The starting design is a 90-residue minibinder that rests its β-sheet and second helix against a largely helical surface of the hydrogenase expression/formation protein from Legionella geestiana.

Target: MTRLRVLGIGSPFGDDRLGWEVIKGLQQCAPLQALTDDKLQLQCCDRPGMRLLELMRNAQSVILIDAVKSGARPGTLHALQMSDLAGLNAPFSSHASGVADALKMGEVLKLLPPELLIYGIAIEDAGAGFIGTKHARDVVKRLVSRIAKRILTQY

Starting binder: NDDEKYDFYIVLLEYPKKGKYLVAAAFLPKGKRSEKEIKRIGRKIGRRLLKKDIKRKGLKFEDANVHVFPIESKEELKEPYEIIKRKFVN

In silico complex, binder last:
């Protein structure tokens, strides 16, 4: 059992790597490196589908980070809690919303962690290289800082 | 009490290309089992329990991604099963 697991969800293709970039930034955060695995685990996941439910097991709290095709300007940050799961499909219109399906299945099957927070980084459908921009680097840095501060105030 | 005699599991078969899911509950005598052993046994039991449903829906077991989830209480099985029955399982 770990207190907190942070899962960066993505793939090696273009803007879909953004969740992994946030995990890399968190791994380089010195105050977090002092936390033992029973307090904090950081992990990249390659589009897990329903395996996401396995990846969330044995954690009191889970933070998910995913690139989402929400219709918002690239880099817009969405934050959703467990109470927001009913609306996941409506504001996150995406052809590859495996996370949304997994979370809805987990809710139905009572397999979700007690605490769940989802960060979505808005991208466009075309995946046209937002990840390579200064704006994308600034968004990743801001989210790393936000998550790190949230983690450290709990300890 | 059954919770003292058994370990309980949800077995989920995921068919991503078909957008379908099959769910079964499995009960095993209480015992210490590794994650690898739980997965192996869950595949075997899930195949047996869902054999007719797989055939009826024109699916093949070998095309499924199999997920096995330990649960702590028999009572936790009632609500998930009834909910899933409306959408994914006969």
């Amino acid at each position: 059992m770990t207190r907190l697991r942070v899962l960066g969800i993505g793939s090696p293709f273009g803007d879909d790597r953004l969740g992994w970039e946030v995990i890399k930034g968190l791994q380089q955060c010195a105050p977090l490196q002092a936390l033992t695995d029973d307090k904090l685990q950081l992990q990249c996941c390659d589009r897990p589908g329903m395996r996401l439910l396995e990846l969330m097991r044995n954690a009191q709290s889970v933070i998910l980070i995913d690139a989402v095709k929400s219709g918002a300007r690239p880099g817009t940050l969405h934050a959703l809690q467990m109470s927001d799961l009913a609306g996941l499909n409506a504001p996150f219109s995406s052809h590859a919303s495996g996370v949304a399906d997994a979370l809805k299945m987990g809710e139905v099957l009572k397999l979700l962690p007690p605490e769940l927070l989802i960060y979505g980084i808005a991208i466009e459908d075309a995946g046209a290289g937002f990840i390579g921009t200064k704006h994308a680097r600034d968004v990743v840095k801001r989210l790393v800082s936000r998550i790190a501060k949230r983690i450290l105030t709990q300890y | 009490n059954d919770d003292e005699k058994y370990d309980f599991y949800i077995v989920l078969l995921e068919y991503p290309k078909k957008g379908k899911y099959l769910v079964a509950a499995a009960f095993l005598p209480k015992g210490k089992r590794s994650e690898k052993e739980i997965k192996r046994i869950g595949r075997k039991i899930g195949r047996r329990l869902l054999k007719k449903d797989i055939k009826r829906k024109g699916l093949k077991f070998e095309d499924a991604n199999v997920h096995v989830f330990p649960i702590e209480s028999k009572e936790e099985l009632k609500e998930p099963y009834e909910i899933i029955k409306r959408k994914f399982v006969n």

The binder's Leu12, Glu14, Tyr21 and His67 gather around target Met50, with Glu14 hydrogen-bonding to its backbone. Binder Phe69 lies against target Leu53, Glu54 and Leu111, while the second helix covers target Val108, Leu109 and Lys110.

All complexes here are modeled and all binding outcomes are predictions, not measurements. Each mutant alters the baseline, the best binder so far, and is compared with it.

## Mutant 1

How does Leu12Lys/Val66Ala affect the favorability of binding?

Result: Predicted favorability goes down, and no reliable pose emerges. Leu12, on the first strand, packs against target Met50, whereas Val66 only grazes target Glu54. Burying a charged lysine beside methionine is a plausible cost, though the substitutions are not separated.

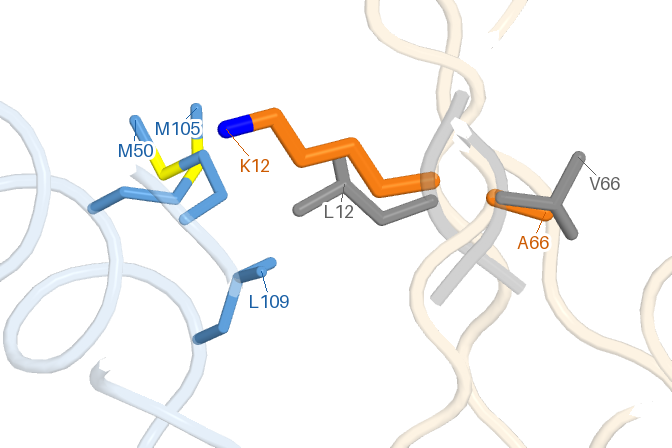
Leu12Lys/Val66Ala overlaid on the baseline pose near target Met50, Met105 and Leu109, with old side chains gray, new ones orange and target residues blue. Throughout, dashed lines are the polar contacts of just the one model drawn; a bond that most other predictions lack is treated as absent in the text.

## Mutant 2

How does Phe27Arg change binding?

Result: It greatly boosts predicted binding and becomes the baseline. Neither side chain at this second-strand position steadily touches the target, so the effect is presumably indirect. Binder Glu35 gains a salt bridge to target Arg57, Tyr21 trades target Met105 for Asp101, and Phe69 trades target Glu54 for Leu109. His67 loses its hydrogen bond to target Glu54.

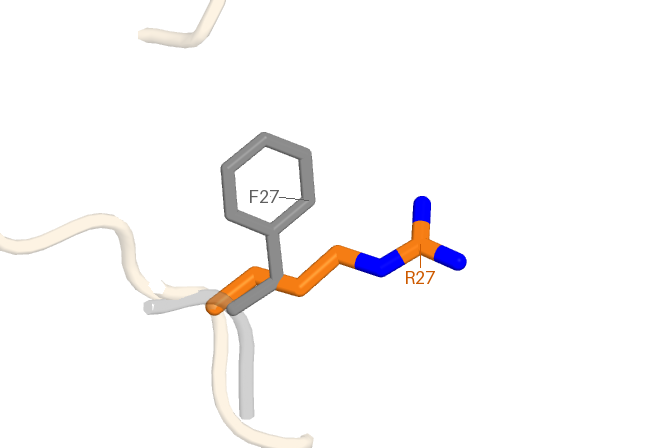
Phe27Arg, with the old binder overlaid on the new pose and no target residue close enough to draw.

## Mutant 3

Does Glu35Tyr/Ile84Leu improve affinity?

Result: No, predicted affinity drops sharply. On the first helix, Tyr35 exchanges the salt bridge to target Arg57 for a hydrogen bond to Glu54. On the second, Ile84 meets target Met105, Val108 and Leu109, but leucine keeps only Val108. Lost charge pairing, poorer hydrophobic fit or both could be responsible.

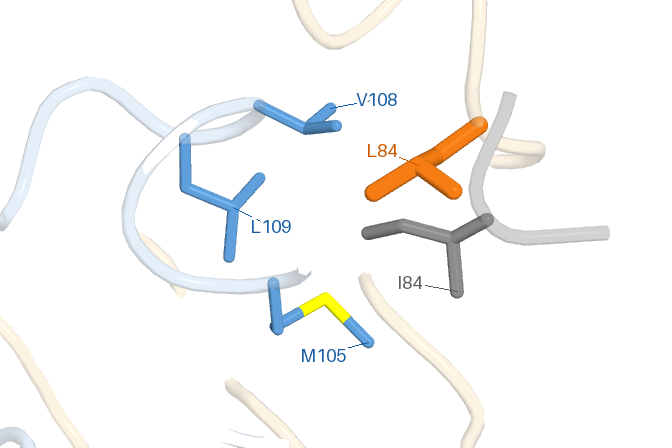
Ile84Leu beside target Met105, Val108 and Leu109.

## Mutant 4

True or false: Glu14Arg/Phe69Tyr makes a weaker binder?

Result: True, it is predicted to be far weaker, with no dependable pose. Arginine reverses the charge at first-strand position 14 and probably cannot reproduce glutamate's hydrogen bond to the target's Met50 backbone. Tyr69 adds a hydroxyl near the target's leucines, but this pair cannot separate the effects.

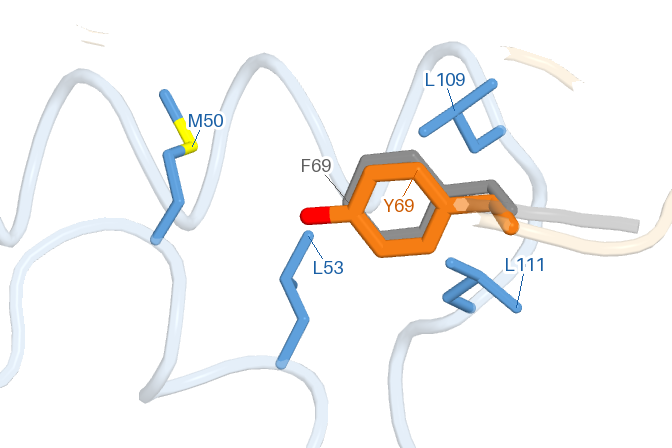
Phe69Tyr overlaid on the baseline pose near target Met50, Leu53, Leu109 and Leu111.

## Mutant 5

Does Leu12Ile/Phe69Leu make the association less stable?

Result: Yes, the modeled association is much less stable. Ile12 loses leucine's close packing on target Met50 and Met105. On the third strand, Leu69 keeps target Leu53 but gives up Leu109 and Leu111 for Glu54. The binder shifts, and its Glu14 leaves target Met50, suggesting that shape matters as well as hydrophobicity.

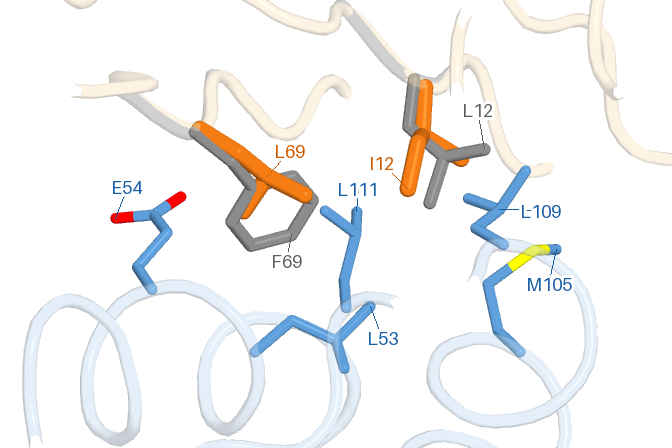
Leu12Ile/Phe69Leu near target Leu53, Glu54, Met105, Leu109 and Leu111, with the old binder overlaid on the new pose.

## Mutant 6

What happens to the favorability of binding with Glu14Ile/Phe88Tyr?

Result: It falls steeply in the prediction, and the pose is uncertain. Isoleucine's side chain cannot hydrogen-bond to the target's Met50 backbone. Phe88, on the second helix, packs against target Asp101, Lys104 and Met105, where an added hydroxyl might fit poorly. Either change could contribute.

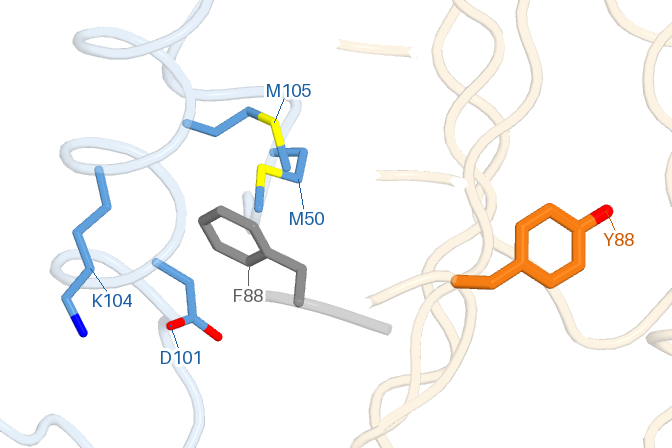
Phe88Tyr overlaid on the baseline pose near target Met50, Asp101, Lys104 and Met105.

## Mutant 7

Briefly, what does Pro80Ala/Ile83Glu do to binding?

Result: It boosts predicted binding, and both substitutions join the baseline. Position 80 still only brushes target Val108 and Leu109, and Glu83 rests on Val108 as isoleucine did. Binder Glu76 gains a salt bridge to target Lys110. Removing proline may let the second helix settle better.

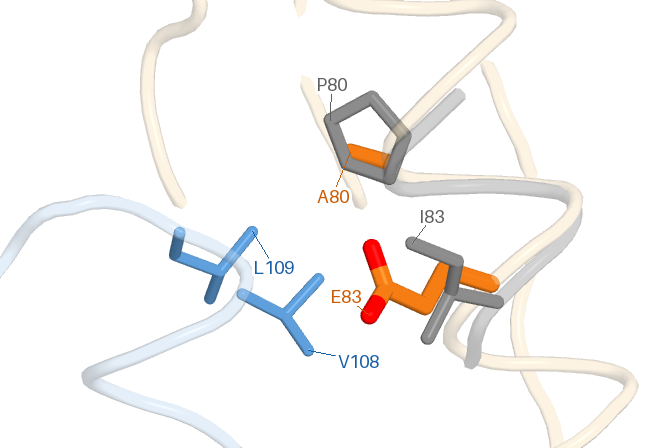
Pro80Ala/Ile83Glu beside target Val108 and Leu109.

## Mutant 8

Is affinity improved by Glu14Asp/Ile71Leu?

Result: No, computed affinity drops. Aspartate keeps the charge but seems too short, losing the backbone hydrogen bond and most packing at target Met50. Loop position 71 skims target Leu109 either way. Binder Glu76 also loses its salt bridge.

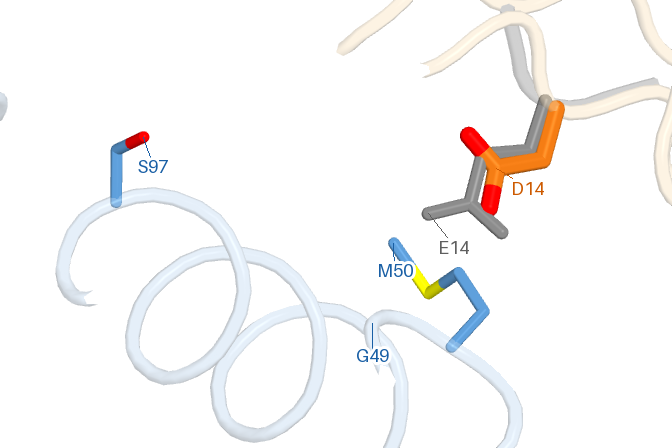
Glu14Asp beside target Gly49, Met50 and Ser97.

## Mutant 9

True or false: Lys39Arg/Ile71Leu weakens binding?

Result: False; predicted binding barely shifts, and the baseline stays. First-helix position 39 remains positive and only grazes target Glu54. Leu71 and the loss of binder Glu76's salt bridge recur without evident cost, pointing to Asp14 as the previous mutant's problem.

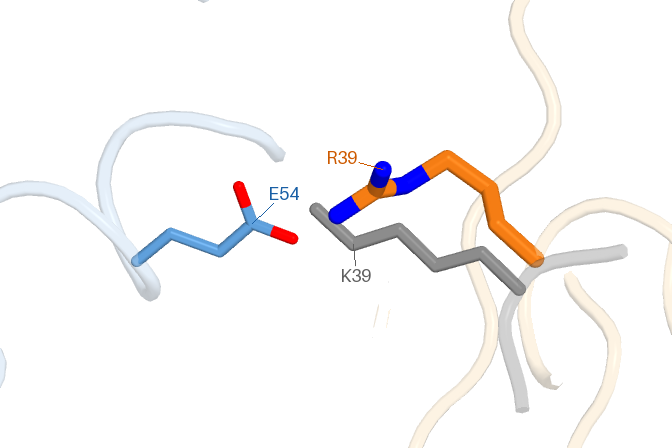
Lys39Arg beside target Glu54.

## Mutant 10

Does Phe69Leu alone destabilize the association?

Result: Yes, predicted stability declines. Leu69 holds target Leu109 and Leu111 but loses Leu53, and new packing of binder Ile10 and Ile71 on target Leu109 does not compensate. Leucine appears too small to span the patch that the aromatic ring covers.

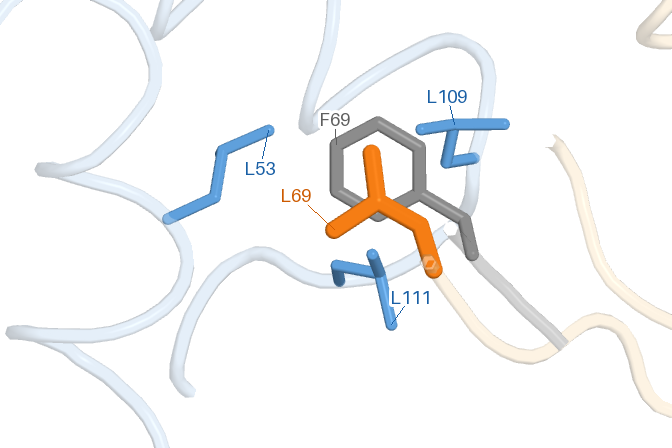
Phe69Leu beside target Leu53, Leu109 and Leu111.

## Mutant 11

How is the favorability of binding affected by Leu12Tyr/Tyr21Phe?

Result: Computed favorability goes down markedly. Tyr12 still packs on target Met50 and Met105. On the second strand, however, Phe21 lacks the hydroxyl that bonds to target Asp101 and makes no lasting target contact. That loss may explain the drop, as may crowding by the larger Tyr12.

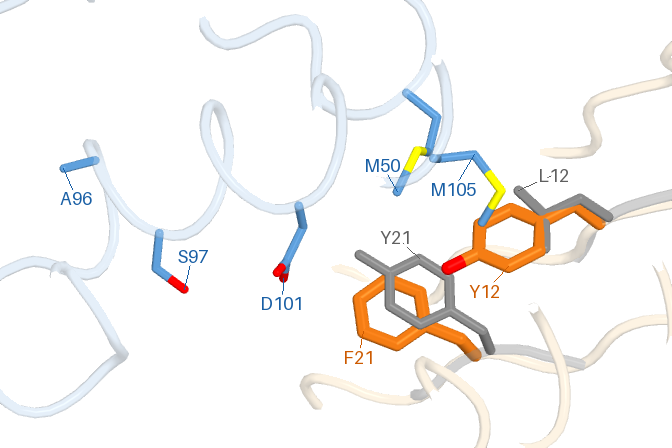
Leu12Tyr/Tyr21Phe near target Met50, Ala96, Ser97, Asp101 and Met105.

## Mutant 12

In short, how does Glu83Ile change binding?

Result: It leaves predicted binding about as is, and the baseline keeps Glu83. Both side chains pack on target Val108. Since restoring isoleucine costs little, Pro80Ala probably supplies most of mutant 7's gain.

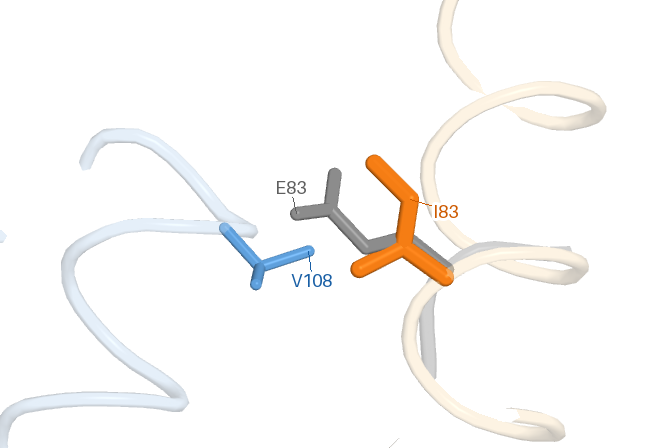
Glu83Ile beside target Val108.

## Mutant 13

Does His67Met/Glu83Phe raise affinity?

Result: No, modeled affinity drops substantially. Third-strand Met67 keeps histidine's contacts with target Met50 and Arg51 and adds Glu54, while Phe83 reaches target Lys104 as well as Val108. Yet binder Tyr21 loses its hydrogen bond and packing with target Asp101, and Ile84 leaves target Val108. The new contacts may come at the expense of more valuable ones.

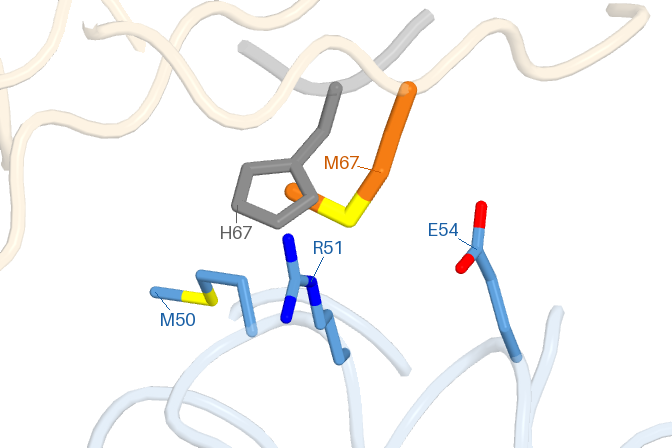
His67Met beside target Met50, Arg51 and Glu54.

## Mutant 14

True or false: Ile10Val/Phe69Tyr makes the binder weaker?

Result: False; predicted binding hardly moves, so the baseline stands. First-strand position 10 only brushes target Leu109 either way, and Tyr69 preserves the ring's packing on target Leu53, Leu109 and Leu111. This tolerance implicates Arg14 in mutant 4.

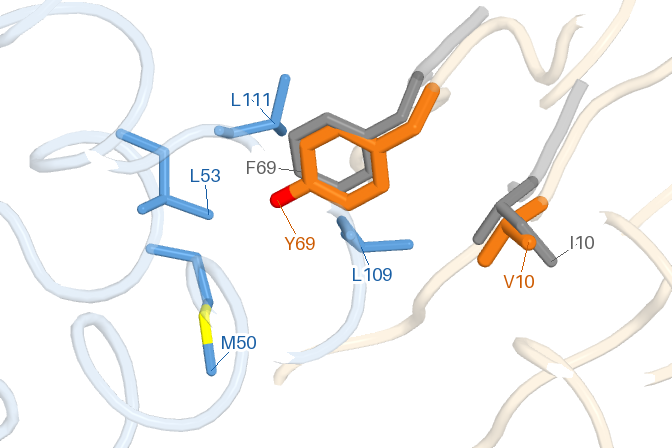
Ile10Val/Phe69Tyr near target Met50, Leu53, Leu109 and Leu111.

## Mutant 15

Does Lys32Ser/Gly42Leu make the association less stable?

Result: No, computed stability is about the same, and neither substitution is kept. Loop position 32 and first-helix position 42 make no steady target contact before or after.

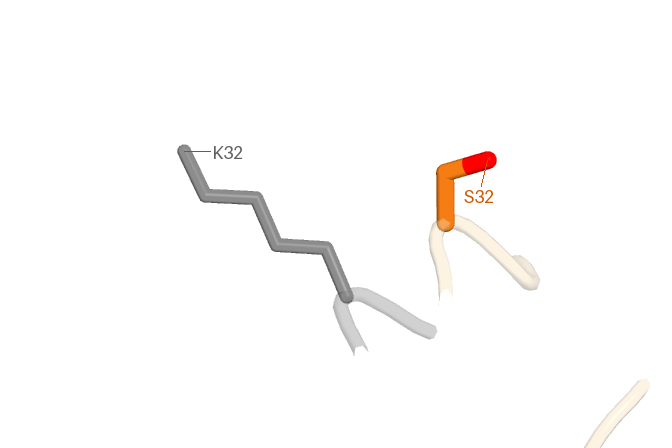
Lys32Ser, with no target residue close enough to draw.

## Mutant 16

How does the favorability of binding respond to Ile10Asn/Glu14Gln?

Result: Predicted favorability falls a long way. Gln14 matches glutamate's length but lacks its charge, loses the backbone hydrogen bond and scarcely meets target Met50. Binder Tyr21 and His67 also lose packing on target Asp101 and Arg51, respectively. Asn10 still skims target Leu109, but its polarity could contribute by unsettling the sheet.

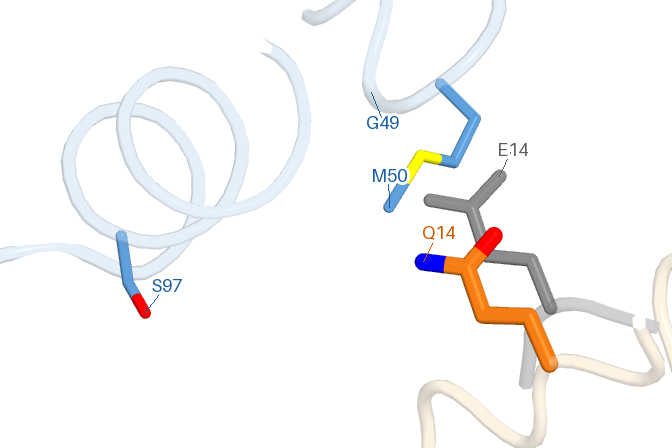
Glu14Gln beside target Gly49, Met50 and Ser97.

## What the predictions favor

The best design is mutant 7, carrying Phe27Arg/Pro80Ala/Ile83Glu. It has a confidently modeled interface and is predicted to bind far better than the start.

Final binder: NDDEKYDFYIVLLEYPKKGKYLVAAARLPKGKRSEKEIKRIGRKIGRRLLKKDIKRKGLKFEDANVHVFPIESKEELKEAYEEIKRKFVN

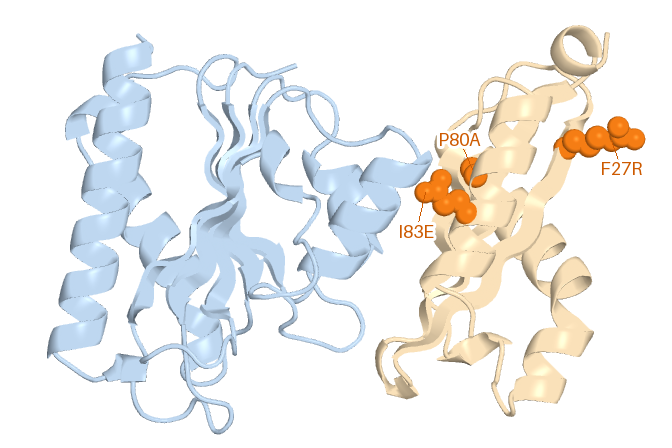
The whole final complex, with the target pale blue, the binder pale orange and side chains that differ from the start as orange spheres.

The predictions favor a shaped hydrophobic surface edged with polar contacts. Binder Leu12 covers target Met50 and Met105, and an aromatic ring at position 69, phenylalanine or tyrosine, spans target Leu53, Leu109 and Leu111. Binder Ile84 and Phe88 extend the packing around target Met105, while His67 meets target Met50 and Arg51.

Among the polar contacts, binder Glu14 bonds to the target's Met50 backbone, Tyr21 to target Asp101, and Glu35 pairs with target Arg57. Every mutant replacing one of these fares worse, though always with a second substitution present. Arg27 and probably Ala80 help indirectly, and position 83 accepts glutamate or isoleucine.

The predictions argue against replacing Glu14 even conservatively, changing the charge or shape of Leu12, shrinking position 69 to leucine, or adding bulk at the cost of Tyr21's hydrogen bond.